Q: The target is a bacterial four helix bundle protein: MFIAYEIAKELIVSLRPIVPAIKRHDADLADQLRRAAQSVLLNLGEGKKFANGNRRKHYEIAQGSANEVKAALDAAEAWGWLEVRGAEWALVDRLLAVLWKLTHAPSIQQLAPRKRP

The starting binder is a nanobody, numbered sequentially along its chain: EVQLVESGGGLVQPGGSLRLSCAASGYTVSTNPMGWYRQAPGKGREFVAAIYRLGITVYADSVKGRFTISRDNSKNTVYLQMNSLRAEDTAVYYCAARRNGPDLSYYWGQGTQVTVSS

Co-folded model of the target and the binder:
């Protein structure tokens, strides 16, 4: 189970009612939010295919996109377009914490200690 | 119709514990997000914790390490275990669900009062 990927999927689901609510006020911000959330998921899926620096590169892009999601939510809140600061911020923060670990993982020789009888 | 009924609130000393329950009907807790929010007097409603369909949980920074959200799918009920309670945790606690649809409407319970007082 790739927990970052599952969190990113839940984030998109949680944004379903939020994106249209923002779009009523600012279509560009709503599009930016939607694209950033999708970029997180797509880069996690792409990075998972690699076992080297390309993996970290994709995860860093996902991290940047997750920060963009947070900033877009913060902007919408600051404009007063969202009545409740909901679970979405905490979900993004958890995603960012997991992404930090994925982008600062130890070298391959330290990644998978083998179980010994 | 979605109905959410909170229970388990009360008066407790600082450092004490309480367990809140939210019984849901018309909304399946095993496959839909559920959350806890709270509202202190004179303040807006703030997020506390949420649990998602795959068991993923999220918490507000102010409660991390002290509160645990969980669910019992057989009872269609969500819980909030609150440990190490502080005076600033005093609030009405609401169980919340959000309908999957075009608006941002929350389904709220009636709330349960938690008072932390020495």
């Amino acid at each position: 189970m790739f927990i970052a990927y599952e969190i990113a999927k839940e984030l998109i689901v949680s944004l379903r009612p939020i994106v249209p609510a923002i779009k009523r006020h600012d279509a560009d911000l709503a599009d930016q939010l939607r694209r950033a959330a999708q970029s997180v998921l797509l880069n996690l899926g792409e990075g998972k295919k690699f076992a080297n620096g390309n993996r970290r590169k994709h995860y860093e892009i996902a991290q940047g996109s997750a920060n963009e999601v947070k900033a877009a939510l913060d902007a919408a809140e600051a404009w007063g377009w969202l009545e409740v600061r909901g679970a979405e911020w905490a979900l993004v923060d958890r995603l960012l914490a997991v992404l930090w670990k994925l982008t600062h993982a130890p070298s391959i020789q330290q990644l998978a200690p083998r179980k010994r009888p | 119709e979605v109905q959410l009924v909170e229970s388990g609130g009360g008066l407790v000393q600082p450092g004490g514990s309480l367990r809140l329950s939210c019984a849901a009907s018309g909304y399946t807790v095993s496959t839909n997000p559920m959350g806890w929010y709270r509202q202190a007097p004179g303040k807006g409603r703030e997020f506390v914790a949420a649990i998602y369909r795959l068991g993923i949980t999220v918490y507000a920074d102010s409660v991390k390490g002290r509160f645990t959200i969980s669910r019992d799918n057989s009872k269609n009920t969500v819980y909030l275990q609150m440990n190490s309670l502080r005076a600033e945790d005093t609030a009405v606690y609401y169980c919340a669900a959000r309908r999957n649809g075009p608006d941002l409407s929350y389904y709220w319970g009636q709330g349960t009062q938690v008072t932390v007082s020495s």

All structures and outcomes here are computed predictions, not measurements, and real binding may differ.

The first trial is D103→Y in the binder's CDR3, where the aspartate only grazes target P17. What happens?

A: The edit is predicted to be harmless but no improvement, so the starting design remains the reference, the best so far. The tyrosine lies against target R24, while binder P102 loses its backbone hydrogen bond to that residue. The changes may cancel.

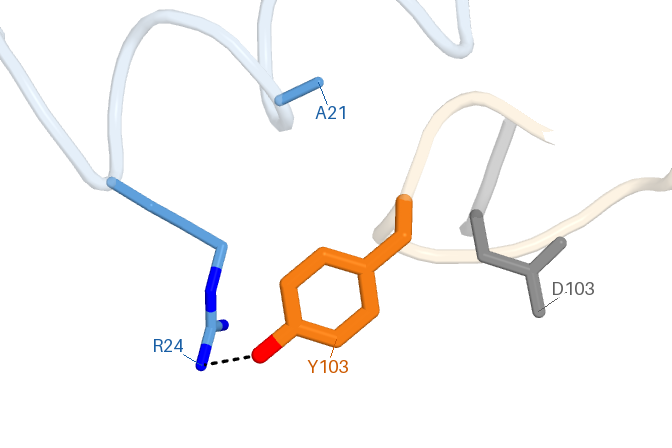
D103→Y near target A21 and R24, with the old side chain gray, the new one orange and target residues blue. In every panel, a dashed line is a polar contact in that particular model; the description keeps to bonds found in a majority of the models.

Q: In CDR2, Y52 rests against target E10 and L91. What does Y52→F do?

A: It is predicted to boost binding and becomes the reference. Phenylalanine keeps those partners and adds target S14 and A87, while the backbones of binder R53 and L54 gain hydrogen bonds to E10. Shedding the hydroxyl probably lets the ring settle better against this partly nonpolar patch.

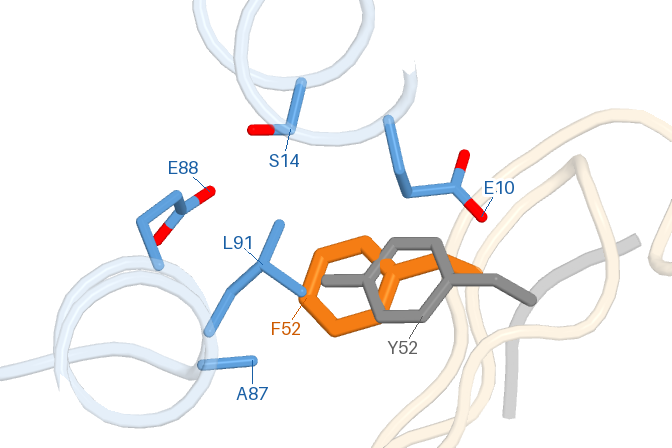
Y52→F among target E10, S14, A87, E88 and L91.

Q: V58, also in CDR2, touches target A90, L91 and R94. How does V58→T fare?

A: This is a predicted loss. Threonine retains A90 and L91 but no longer reaches R94. It has much the same shape as valine, so the likely cost is putting a hydroxyl against a greasy surface.

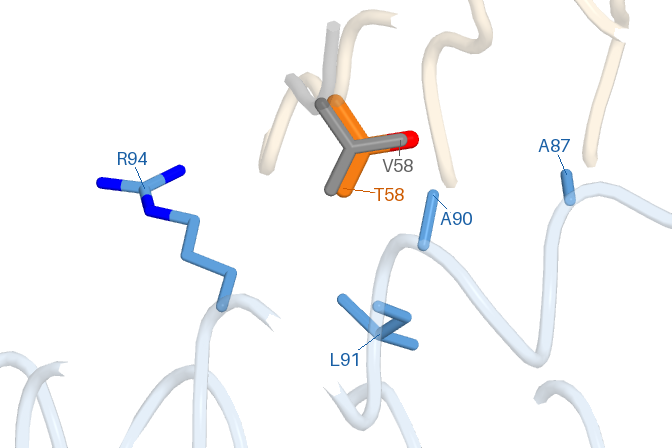
V58→T beside target A87, A90, L91 and R94.

Q: What about P102→R in CDR3, where the proline leans on target R24?

A: It is predicted to be very harmful. The nanobody docks differently, and the arginine forms a salt bridge with target E68. Losing proline's rigidity, or bringing a positive charge near R24, may disfavor the earlier arrangement.

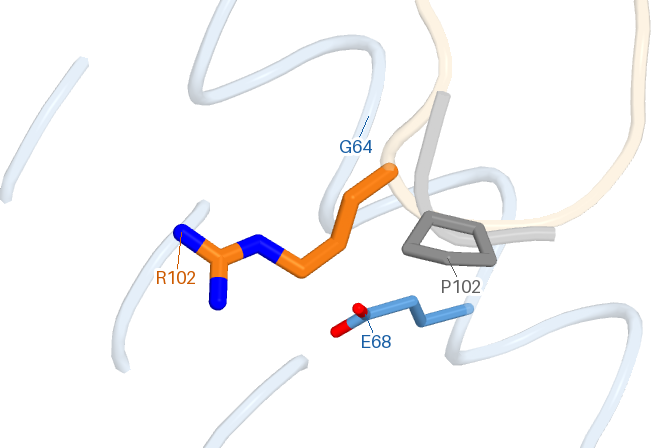
P102→R with target G64 and E68, the reference binder laid onto the variant's pose.

Q: Back at the binder's valine against target A90, L91 and R94, what comes of V58→Y?

A: A large predicted loss. The nanobody cannot be placed reliably, so there are no new contacts to interpret. Taken with the threonine result, this suggests a site suited to something both compact and nonpolar.

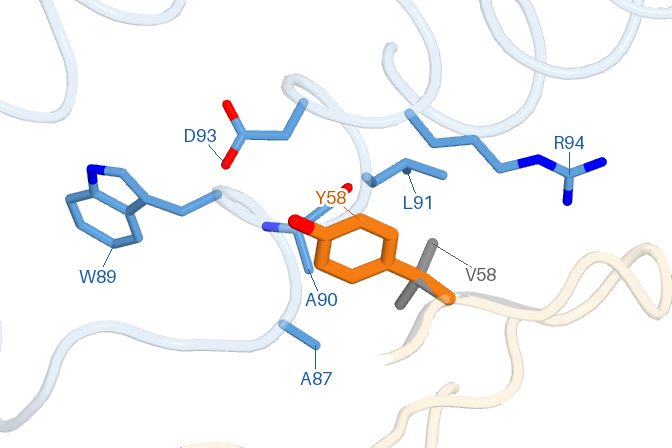
V58→Y laid onto the reference pose, near target A87, A90, L91 and R94.

Q: I56 in CDR2 contacts target I7 and E10, and its backbone hydrogen-bonds to E10. What follows from I56→W?

A: The edit is predicted to diminish binding sharply. Tryptophan reaches target I3, I7 and R94 but gives up E10, hydrogen bond included. The bulky ring probably keeps this part of the loop from sitting close to the glutamate.

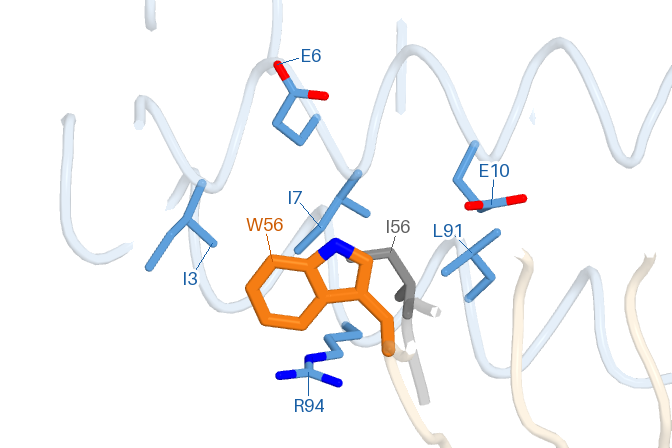
I56→W among target I3, I7, E10, L91 and R94.

Q: The binder's F52 sits against target E10, S14, A87 and L91. How does F52→Q compare?

A: It is predicted to be harmful. Glutamine retains only E10 and L91, and binder Y37 loses its hydrogen bond to the target's A87 backbone. Since phenylalanine outdoes both tyrosine and glutamine, the site seems to prefer a broad side chain without a polar tip.

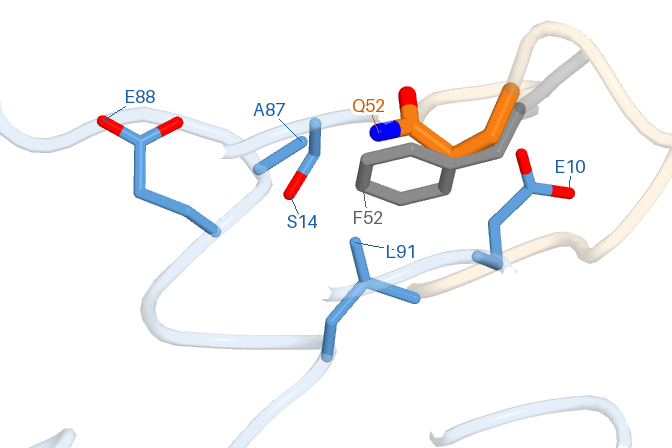
F52→Q among target E10, S14, A87, E88 and L91.

Q: R98 in CDR3 touches target I18 and forms a salt bridge with E88. What does R98→S bring?

A: A predicted loss. The nanobody adopts another binding mode, with the serine against target W100. Serine is short and uncharged, so it cannot replace the salt bridge, which may help hold the earlier orientation.

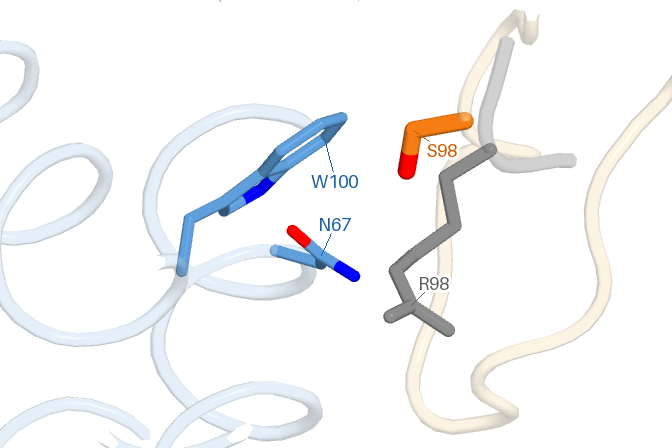
R98→S with target N67 and W100, the reference binder laid onto the variant's pose.

Q: In CDR2, R53 touches target V13, lies near R16 and hydrogen-bonds to E10 through its backbone. What is the result of R53→T?

A: This is a predicted gain, and the reference now carries F52 and T53. Threonine preserves the V13 contact and the backbone bond. It also removes a positive charge beside target R16, so relief of repulsion is the likely benefit.

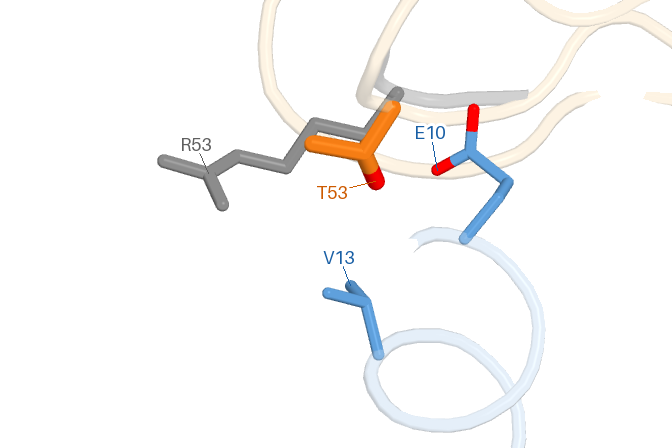
R53→T beside target E10 and V13.

Q: Returning to the CDR3 arginine that meets target I18 and E88, what does R98→K do?

A: It is predicted to be strongly harmful. Lysine keeps the salt bridge to E88 but loses I18. Charge alone is evidently insufficient, and arginine's reach and flat tip may matter too. The contacts do not explain why the drop is so large.

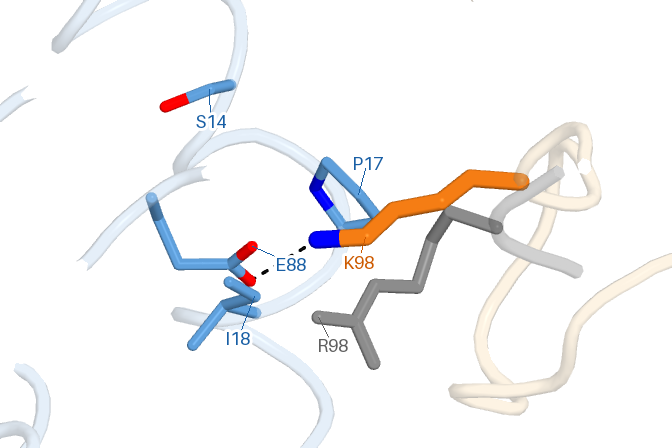
R98→K among target S14, P17, I18 and E88.

Q: L54 in CDR2 lies along target K9 and E10, with a backbone hydrogen bond to E10. What about L54→S?

A: The predicted loss is large. Serine hydrogen-bonds to E10 but leaves K9. Binder T53 loses its backbone bond to E10, and F52 lets go of target S14 and A87. Leucine probably steadies the whole loop by covering the carbon stems of these charged target residues.

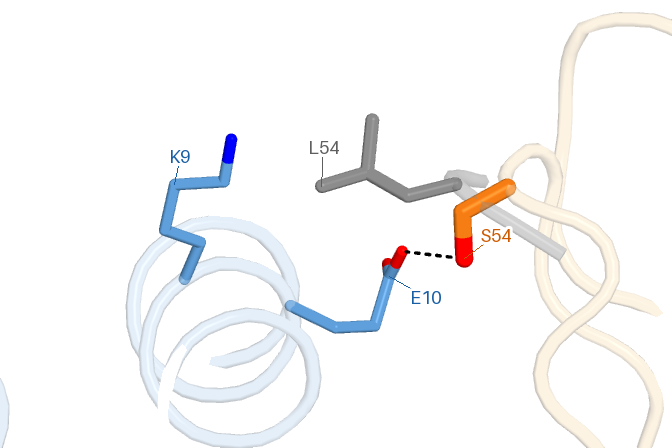
L54→S beside target K9 and E10.

Q: A50 in CDR2 just brushes target A87. How does A50→I turn out?

A: It is predicted to diminish binding greatly. Isoleucine presses against A87, and binder Y106 gains a hydrogen bond to that residue's backbone. However, framework Y37 loses its own bond there and its contact with target G86, while framework F47 loses A87. The branched side chain seems to crowd out its neighbors.

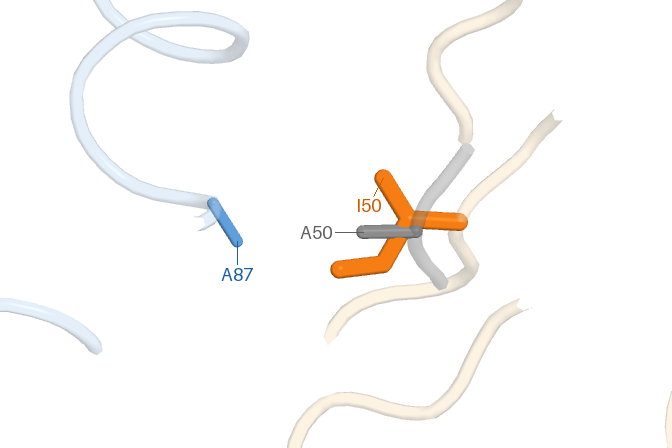
A50→I beside target A87.

Q: G55 in CDR2 makes a backbone hydrogen bond to target E10. What happens with G55→N?

A: The edit is predicted to be harmful. Asparagine finds no consistent partner on the target, and binder F52 slips away from target S14 and A87. Glycine's backbone freedom may be what lets this turn fit around E10.

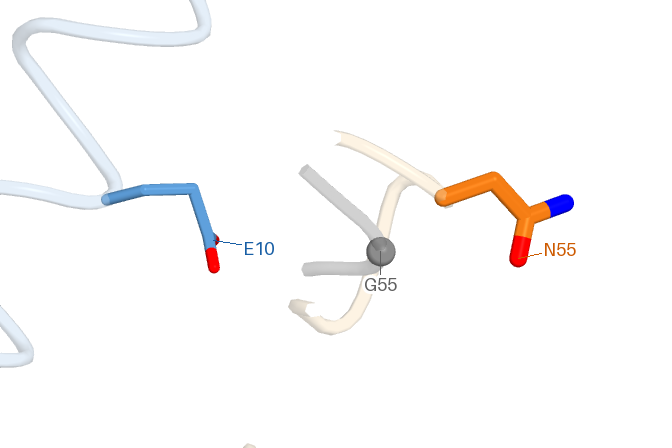
G55→N beside target E10.

Q: P33 in CDR1 has no lasting contact with the target. What does P33→Y do?

A: It is predicted to be helpful and joins F52 and T53 in the reference. The tyrosine reaches target A87, while binder R98 gains contact with target P17 and a hydrogen bond to the S14 backbone. Binder Y37 trades target G86 and its A87 bond for V84. The ring plausibly fills unused space and helps position R98.

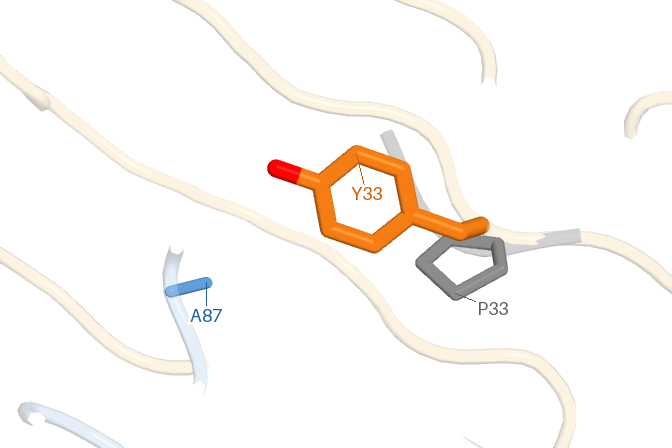
P33→Y beside target A87.

Q: R99 in CDR3 makes only glancing contact with target P17. What is the effect of R99→E?

A: It is predicted to be harmless, with no real gain, so the reference stands. Glutamate likewise only skims P17. Charge reversal probably matters little because this position lies mostly outside the interface.

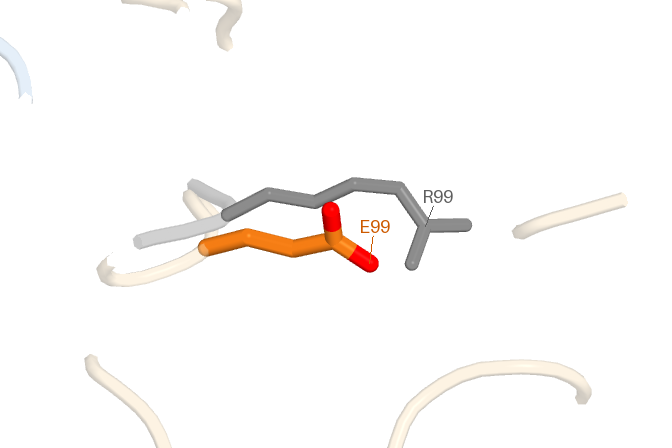
R99→E, with no target residue close enough to be drawn.

Q: N100 in CDR3 lightly touches target V13 and R16. How does N100→L fare?

A: It brings a predicted loss. Leucine settles against target P17, but binder R98 loses its hydrogen bond to the target's S14 backbone. The added nonpolar contact may come at the cost of disturbing that arginine.

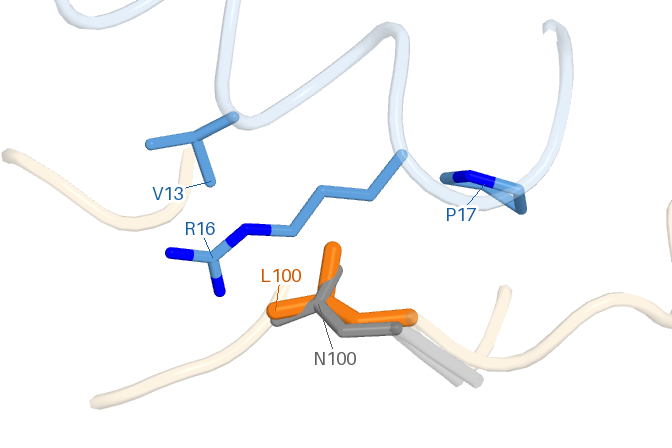
N100→L near target V13, R16 and P17.

Q: Which design is best overall?

A: The one carrying Y52→F, R53→T and P33→Y. It is predicted to bind far better than the start, and its interface is modelled with confidence: EVQLVESGGGLVQPGGSLRLSCAASGYTVSTNYMGWYRQAPGKGREFVAAIFTLGITVYADSVKGRFTISRDNSKNTVYLQMNSLRAEDTAVYYCAARRNGPDLSYYWGQGTQVTVSS

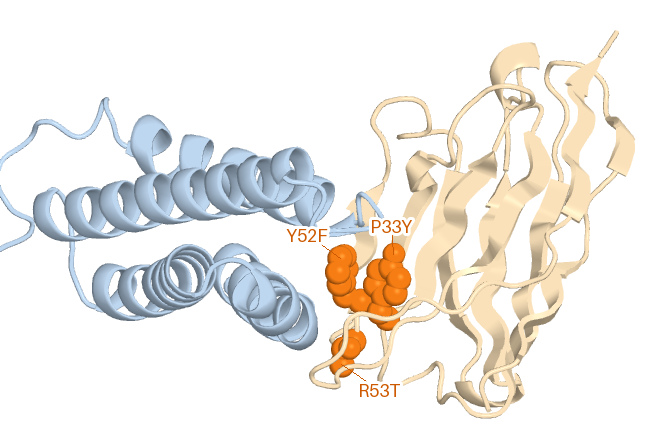
The final complex, with the target pale blue, the binder pale orange and the side chains that differ from the start as orange spheres.

Q: What does this target want from a binder?

A: The predictions favor a CDR2 that fits closely around target E10, hydrogen-bonding through the backbone of binder residues 53 to 56. That fit does best with uncharged threonine at 53, leucine at 54, glycine at 55 and isoleucine at 56.

Around target A87, A90 and L91, they favor carefully sized packing from the binder: phenylalanine at 52, valine at 58, tyrosine at 33 and a small alanine at 50. In CDR3, they favor arginine at 98, linking target E88, S14 and P17, with asparagine at 100 and proline at 102 retained. Binder L104 meets target P17, I18 and A21, and binder Y37, F47, Y106 and W108 cover V84, A87 and A90, though none of these binder positions is tested. Positions 99 and 103 tolerate the edits tried.

The predictions argue against polar groups at binder positions 52, 54 and 58, extra bulk at 50, 55, 56 and 58, positive charge near target R16, and lysine as a stand-in for R98. A new contact is often a poor bargain when it displaces those of its neighbors.